The target surface covered by this binder combines a largely nonpolar patch, formed by helix, strand and loop residues, with a neighboring helix that carries acidic side chains. It belongs to a DRTGG domain-containing protein from an Erysipelotrichaceae bacterium, and the sequence shown may be a single domain of that protein. The binder is a helical miniprotein of 85 residues. All structures and changes in binding described here are computational predictions, and none has been checked by experiment.

Target sequence: MKLQSMIGLLQATPVTVNDPYIAFKEYLYVSCTDLMSDALAMICTNPAQTILLTGLANGQALRTAEMMDINVIILCRNKTLSEDNIDLATSMEMNVFTTSLPMFEAVGVLYKEGLKTATRNDDQNI

Starting binder sequence: HDEEEDEELREEAERLAEEAWEEFEEEARENDFKDDEEAFEKWLRYAEKRLEGRGDKRLENRMKTIFLALYLEYKFELEKEKEKQ

The predicted pose of the binder on its target:
Amino acid sequence: MKLQSMIGLLQATPVTVNDPYIAFKEYLYVSCTDLMSDALAMICTNPAQTILLTGLANGQALRTAEMMDINVIILCRNKTLSEDNIDLATSMEMNVFTTSLPMFEAVGVLYKEGLKTATRNDDQNI
Amino acid sequence: HDEEEDEELREEAERLAEEAWEEFEEEARENDFKDDEEAFEKWLRYAEKRLEGRGDKRLENRMKTIFLALYLEYKFELEKEKEKQ
Repeated sequence: MKLQSMIGLLQATPVTVNDPYIAFKEYLYVSCTDLMSDALAMICTNPAQTILLTGLANGQALRTAEMMDINVIILCRNKTLSEDNIDLATSMEMNVFTTSLPMFEAVGVLYKEGLKTATRNDDQNI
Repeated sequence: HDEEEDEELREEAERLAEEAWEEFEEEARENDFKDDEEAFEKWLRYAEKRLEGRGDKRLENRMKTIFLALYLEYKFELEKEKEKQ
């Protein structure tokens, strides 16, 4: 699904954008996490096609996405970033949007449209 | 940390983005674009012209962010108008 279609479904708005062409890029997976520890425990299969959906609008969420090689964050409940965190996001080339929806409803909208969880597939039999 | 500098940055970014938007809107009223990518590319070029000769990454970031927000609102308004027909 193109990011612009996802934004339209969520009625999301840009908080900060590094590359406006991000709107035409395709995303297939959603990672839902409120904690950096959850993100660090996960192996993201396709980070270039994964978004981070979170209720945490702070520097830790930015660093979490960066560590996961994710370049799009969608914030829930109209959360936004301070000016300092916008500058931090810019230094990371991170793109951040916000929706009024709580996380459960945002996930439900995206799941119904066929997006998949950015799942753990670190079940390696080695 | 300077709240006055941050406010001045936002105001300048808003001014530049609105100026680029006005140029795009006038062209869009006079012409039909072939597809969404053509419209977006034209709009982005207006925004980039406002940034030429400036080396301010913070200003560029804020302006591009506002520009994308205006573009998305434009698309949403067009979709609403088509549904009324």

In the starting model, binder helix 2 lays E37, F40 and L44 against the patch formed by target P20, Y21 and F24. Helix 3 runs across target P14, T16 and V17, with binder N61 and T65 supplying hydrogen bonds and L68, A69 and L72 supplying packing. Binder R10, R58 and R62 form salt bridges with the acidic pair, target E83 and D87. Each mutant is compared with the parent sequence, meaning the best design so far.

The first mutant, T65F, is predicted to bind far more weakly. In the parent sequence, binder T65 packs against target P14 and T16 and hydrogen bonds to the backbone of V17. With phenylalanine there, the complex can no longer be modelled with confidence. Losing the hydroxyl and forcing a ring into a close fit are both plausible causes, and threonine is kept.

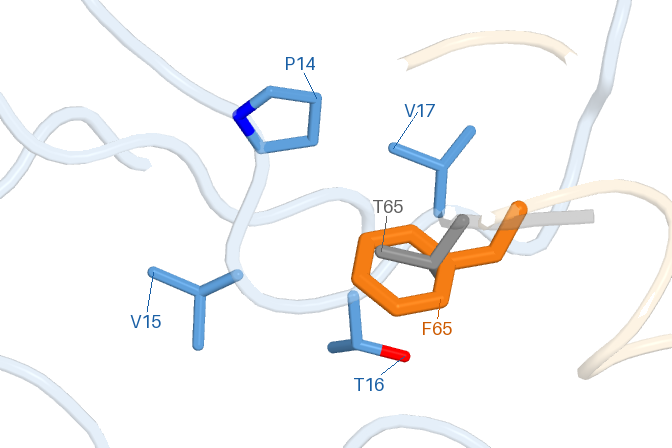
T65F beside target P14, V15, T16 and V17, with the old side chain in gray, the new one in orange and the target's residues in blue. Only one of the repeated predictions is pictured each time, with dashes for its possible hydrogen bonds; the discussion ignores those that don't recur across predictions.

L68F, one turn along helix 3, is computed to be neutral. Leucine touches target P14, V17 and F97, while phenylalanine keeps V17 and F97 and trades P14 for P20 and A23. Elsewhere, binder H1 gains contacts with target D84 and D87, binder N61 shifts a hydrogen bond from the V17 backbone to N18, and binder L44 loses P20. The gains and losses seem to cancel, and leucine stays.

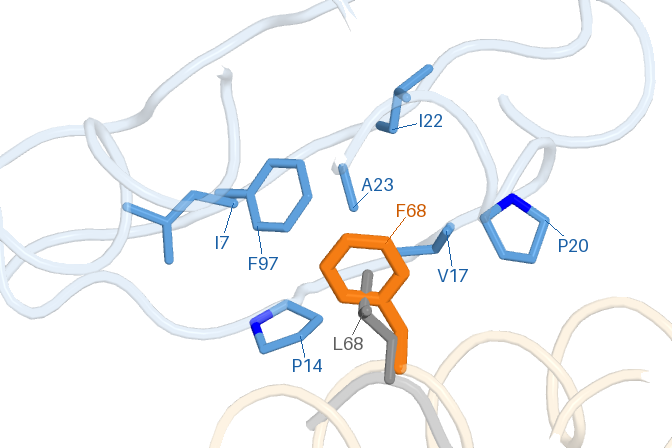
L68F among target I7, P14, V17, P20, I22, A23 and F97.

The F40M mutant is expected to bind about as well as the parent sequence. The binder's aromatic ring lies on target P20, Y21 and F24, whereas methionine makes no lasting contact. The contacts do not explain why this loss costs so little. The edit is not retained.

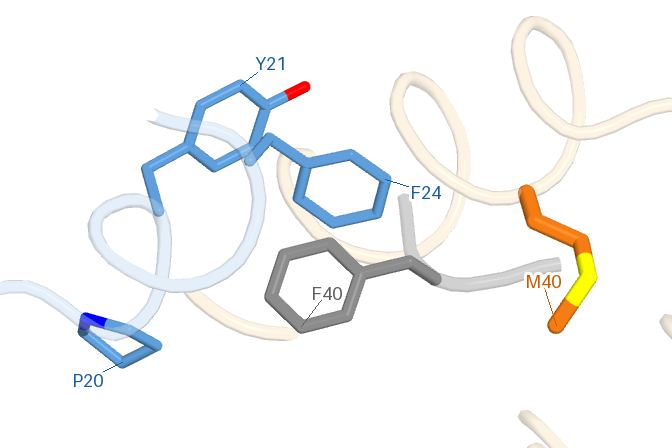
F40M with target P20, Y21 and F24.

For L44M, the prediction is again little change. Methionine packs against target P20 and Y21 just as leucine does, as might be expected of a flexible nonpolar side chain of similar size. The parent sequence stands.

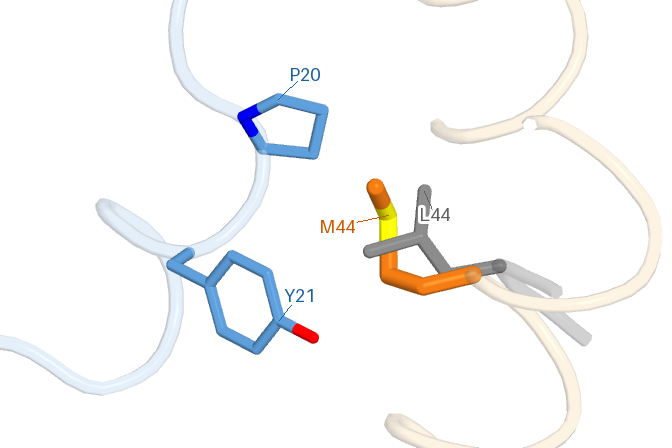
L44M next to target P20 and Y21.

E37G leaves predicted binding essentially unchanged. Glycine gives up the packing of binder E37 against target F24, which suggests that this contact contributes little in the current design. Glutamate remains.

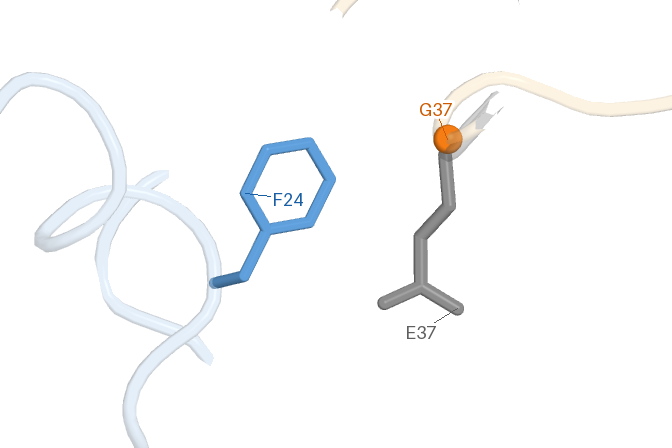
E37G near target F24.

The A39I mutant is predicted to bind more tightly. Neither alanine nor isoleucine at this helix 2 position makes steady contact with the target, so the effect is probably indirect. Binder E37 gains a salt bridge to target K2, while binder L68 loses touch with P14. The larger side chain may adjust how helix 2 sits within the binder, although the contacts do not establish this. A39I joins the parent sequence.

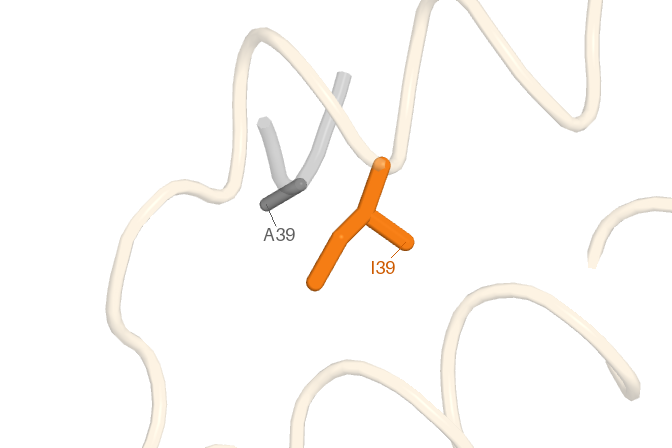
A39I, with no target residue close enough to be drawn.

D6R, in helix 1, is computed to be neither favorable nor unfavorable. Binder D6 sits close to the like charge of target E83, and arginine replaces that pairing with salt bridges to D84 and D87 while still packing on E83. However, binder R58 loses its hold on D87 and binder N61 loses its hydrogen bond to T16, even as binder K57 gains contact with T90. The new arginine seems to displace an existing partner of the acidic helix, and it is not adopted.

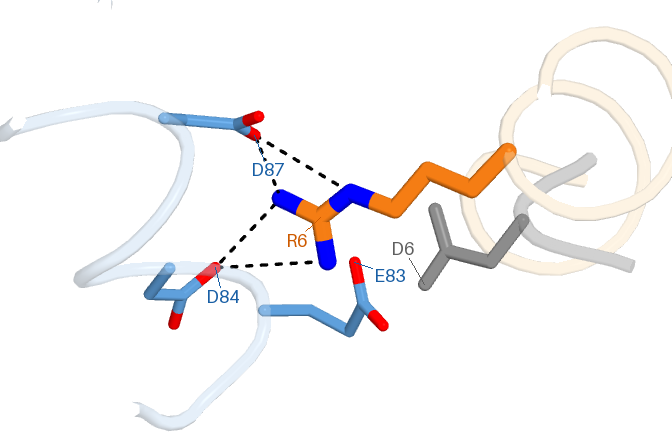
D6R facing target E83, D84 and D87.

With E41K, the design is expected to be a stronger binder. Glutamate at this helix 2 position packs on target Y21 alone, whereas lysine reaches both Y21 and F24, and binder N61 gains a hydrogen bond to target N18. Lysine's long hydrocarbon stem and positive tip are generally well suited to aromatic rings, which may account for the gain. The parent sequence now carries both A39I and E41K.

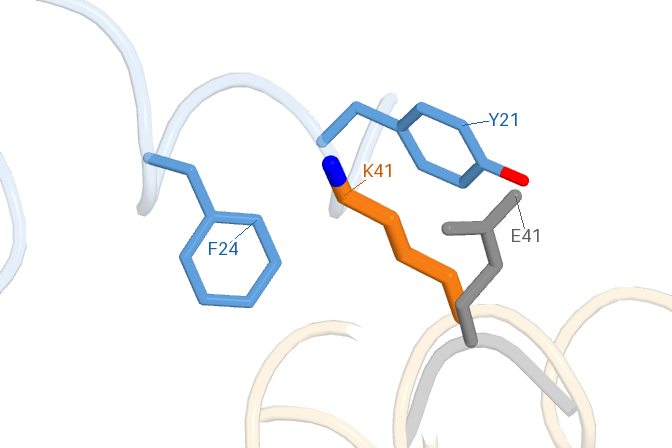
E41K against target Y21 and F24.

Made again on this updated parent sequence, D6R is predicted to bind worse. Arginine again removes the like-charge pairing with target E83, but now bridges only to D87, and binder N61 loses its hydrogen bonds to T16, N18 and T90. Both D6R mutants thus disturb N61, and the wider disruption here may explain the different outcome. An attractive charge pair has to be weighed against what shifts around it. Aspartate is kept.

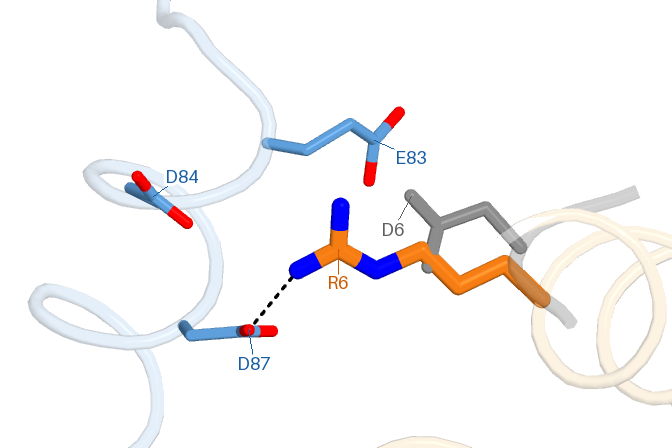
D6R in the updated parent sequence, with target E83, D84 and D87.

The L68Y mutant is expected to be a much weaker binder. Tyrosine keeps the contacts that leucine now makes with target V17, P20 and F97, and adds I7, P14 and A23. Binder Y71 moves from target F24 to Q4, and binder K57 gains T90, but K41 also loses F24 and K64 loses its hydrogen bond to the N18 backbone. Because phenylalanine was tolerated, albeit in an earlier parent sequence, the likely problem is the extra hydroxyl in a nonpolar pocket. Touching more of the target does not guarantee a better fit, and the edit is dropped.

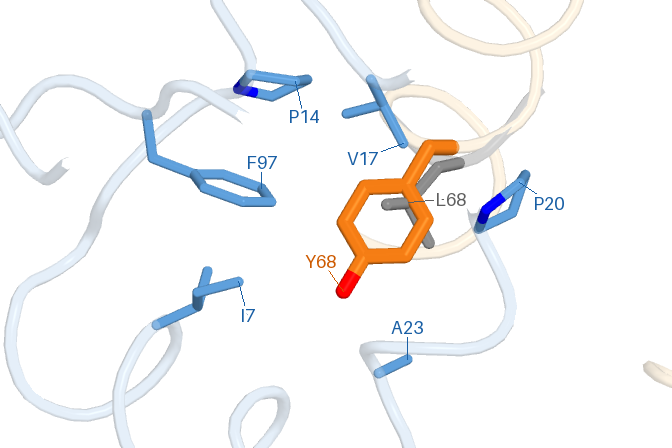
L68Y surrounded by target I7, P14, V17, P20, A23 and F97.

L44A is computed to be unfavorable. Alanine only grazes target P20 and Y21, which leucine covers well. The backbone of binder K41 gains a hydrogen bond to Y21, but binder N61 loses its bond to N18. A methyl group appears too small to fill this site, so leucine is retained.

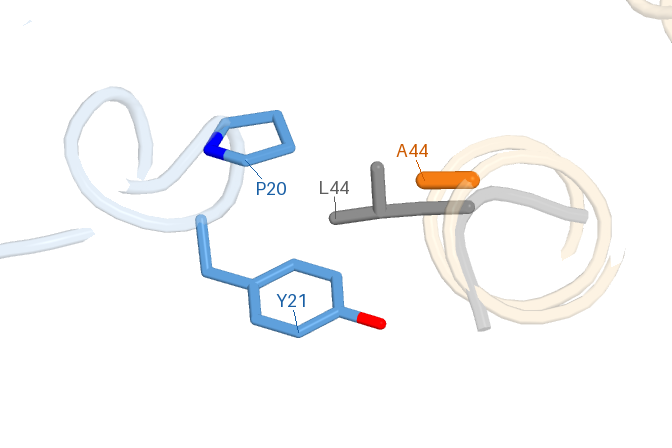
L44A beside target P20 and Y21.

Y74F makes no appreciable difference to predicted binding. Neither ring at this helix 3 position has a lasting contact with the target, so removing the hydroxyl has no evident bearing on the interface. The parent sequence is unchanged.

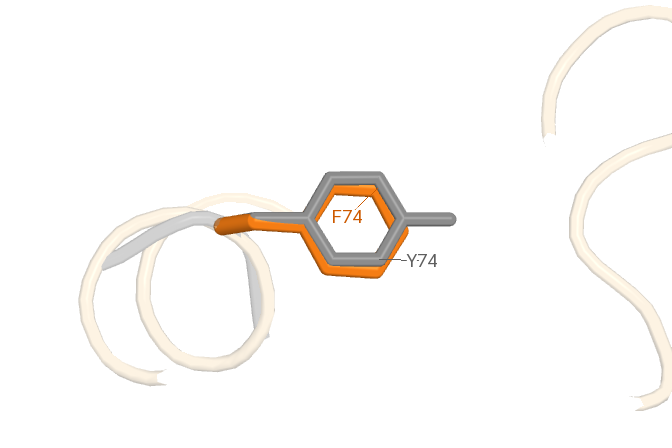
Y74F, with no target residue near enough to be shown.

The K64H mutant is predicted to bind on a par with the parent sequence. Like lysine, histidine hydrogen bonds to the backbone of target N18 and packs on P20. Either side chain can apparently serve as a donor beside this loop, and lysine stays.

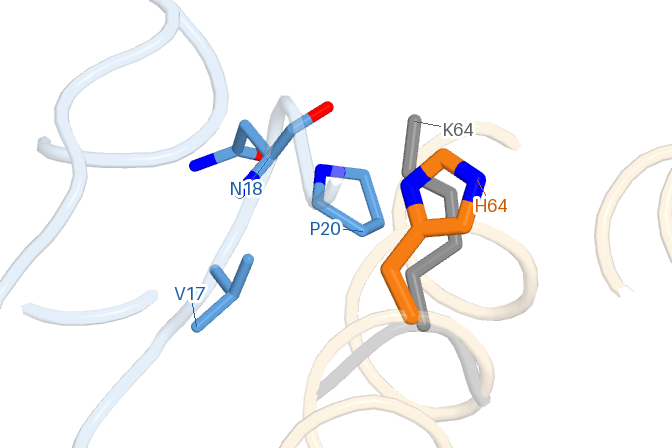
K64H with target V17, N18 and P20.

A69G is computed to have little effect. Without the methyl group, the position scarcely reaches target P14, and binder L72 loses its contact with that proline too. This packing seems to matter only modestly, but the edit offers no advantage and is not kept.

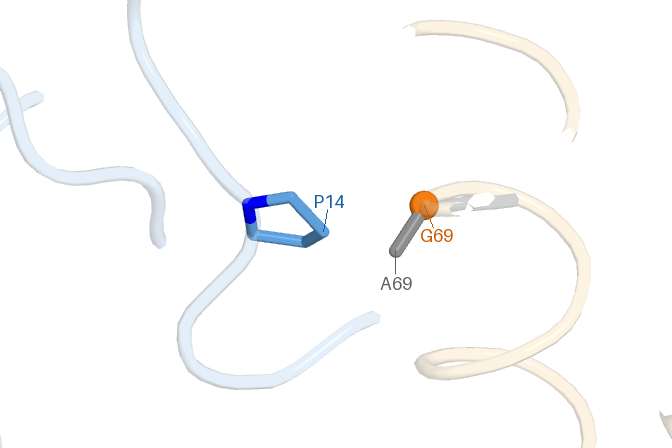
A69G next to target P14.

The L44N mutant is predicted to bind more weakly. Asparagine still touches target Y21 but loses P20. Binder N61 again loses its hydrogen bond to N18, while binder L68 regains P14. A short polar amide is probably a poor cover for the proline and tyrosine rings, and leucine remains.

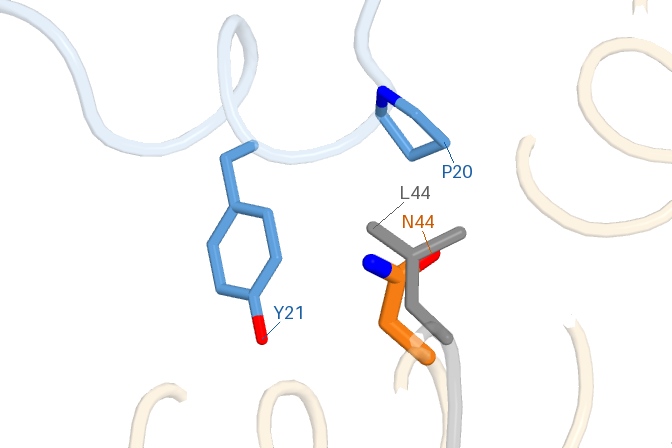
L44N near target P20 and Y21.

L44F is expected to give a weaker binder as well. Phenylalanine packs on target P20 and Y21 as leucine does, and binder E37 gains a hydrogen bond to Q4, so the contacts alone do not explain the decline. Taken with the methionine, alanine and asparagine mutants, it suggests that the site prefers a medium-sized, nonaromatic, nonpolar side chain. The edit is discarded.

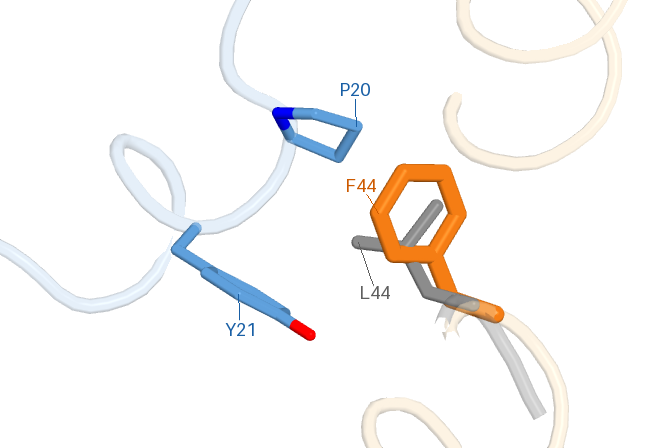
L44F against target P20 and Y21.

For A69L, predicted binding stays about level. Leucine packs on target P14, as alanine does, and finds no new partner. Since glycine is also tolerated, this position appears fairly indifferent to size. Alanine is kept.

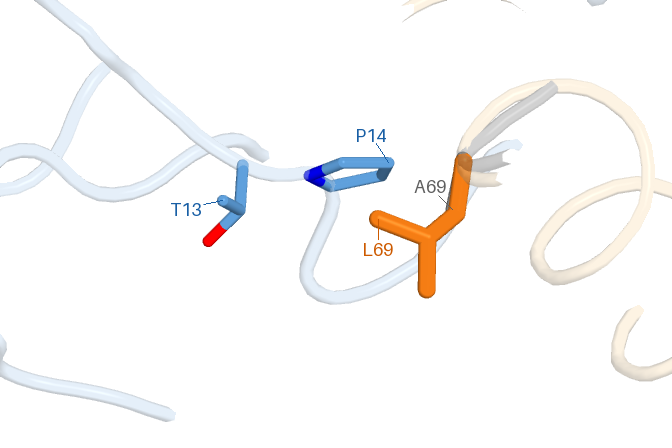
A69L with target T13 and P14.

The best design overall carries A39I and E41K. It is predicted to bind far better than the starting design, and its interface is modelled with confidence.

Final binder sequence: HDEEEDEELREEAERLAEEAWEEFEEEARENDFKDDEEIFKKWLRYAEKRLEGRGDKRLENRMKTIFLALYLEYKFELEKEKEKQ

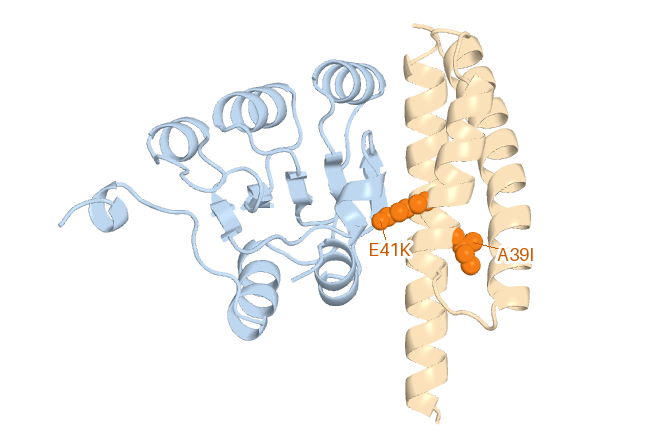
The whole final complex, with the target in pale blue, the binder in pale orange and the side chains that differ from the start as orange spheres.

Against this target, the predictions favor a binder that covers P20, Y21 and F24 with helix 2, using leucine or methionine at position 44 and lysine at 41. Isoleucine is favored at 39, apparently for an indirect reason. On helix 3, they favor the small, hydrogen-bonding T65 against the backbone of target V17, and leucine or phenylalanine at 68 in the pocket by V17, P20 and F97. Lysine or histidine suits position 64, while 69 and 74 tolerate the edits tried. Binder N61 hydrogen bonds to target T16, N18 and T90, and R10, R58 and R62 pair with E83 and D87, although these positions were not themselves edited. The predictions argue against phenylalanine at 65, tyrosine at 68, a small, polar or aromatic residue at 44, and an added arginine at 6 that unsettles the existing polar contacts.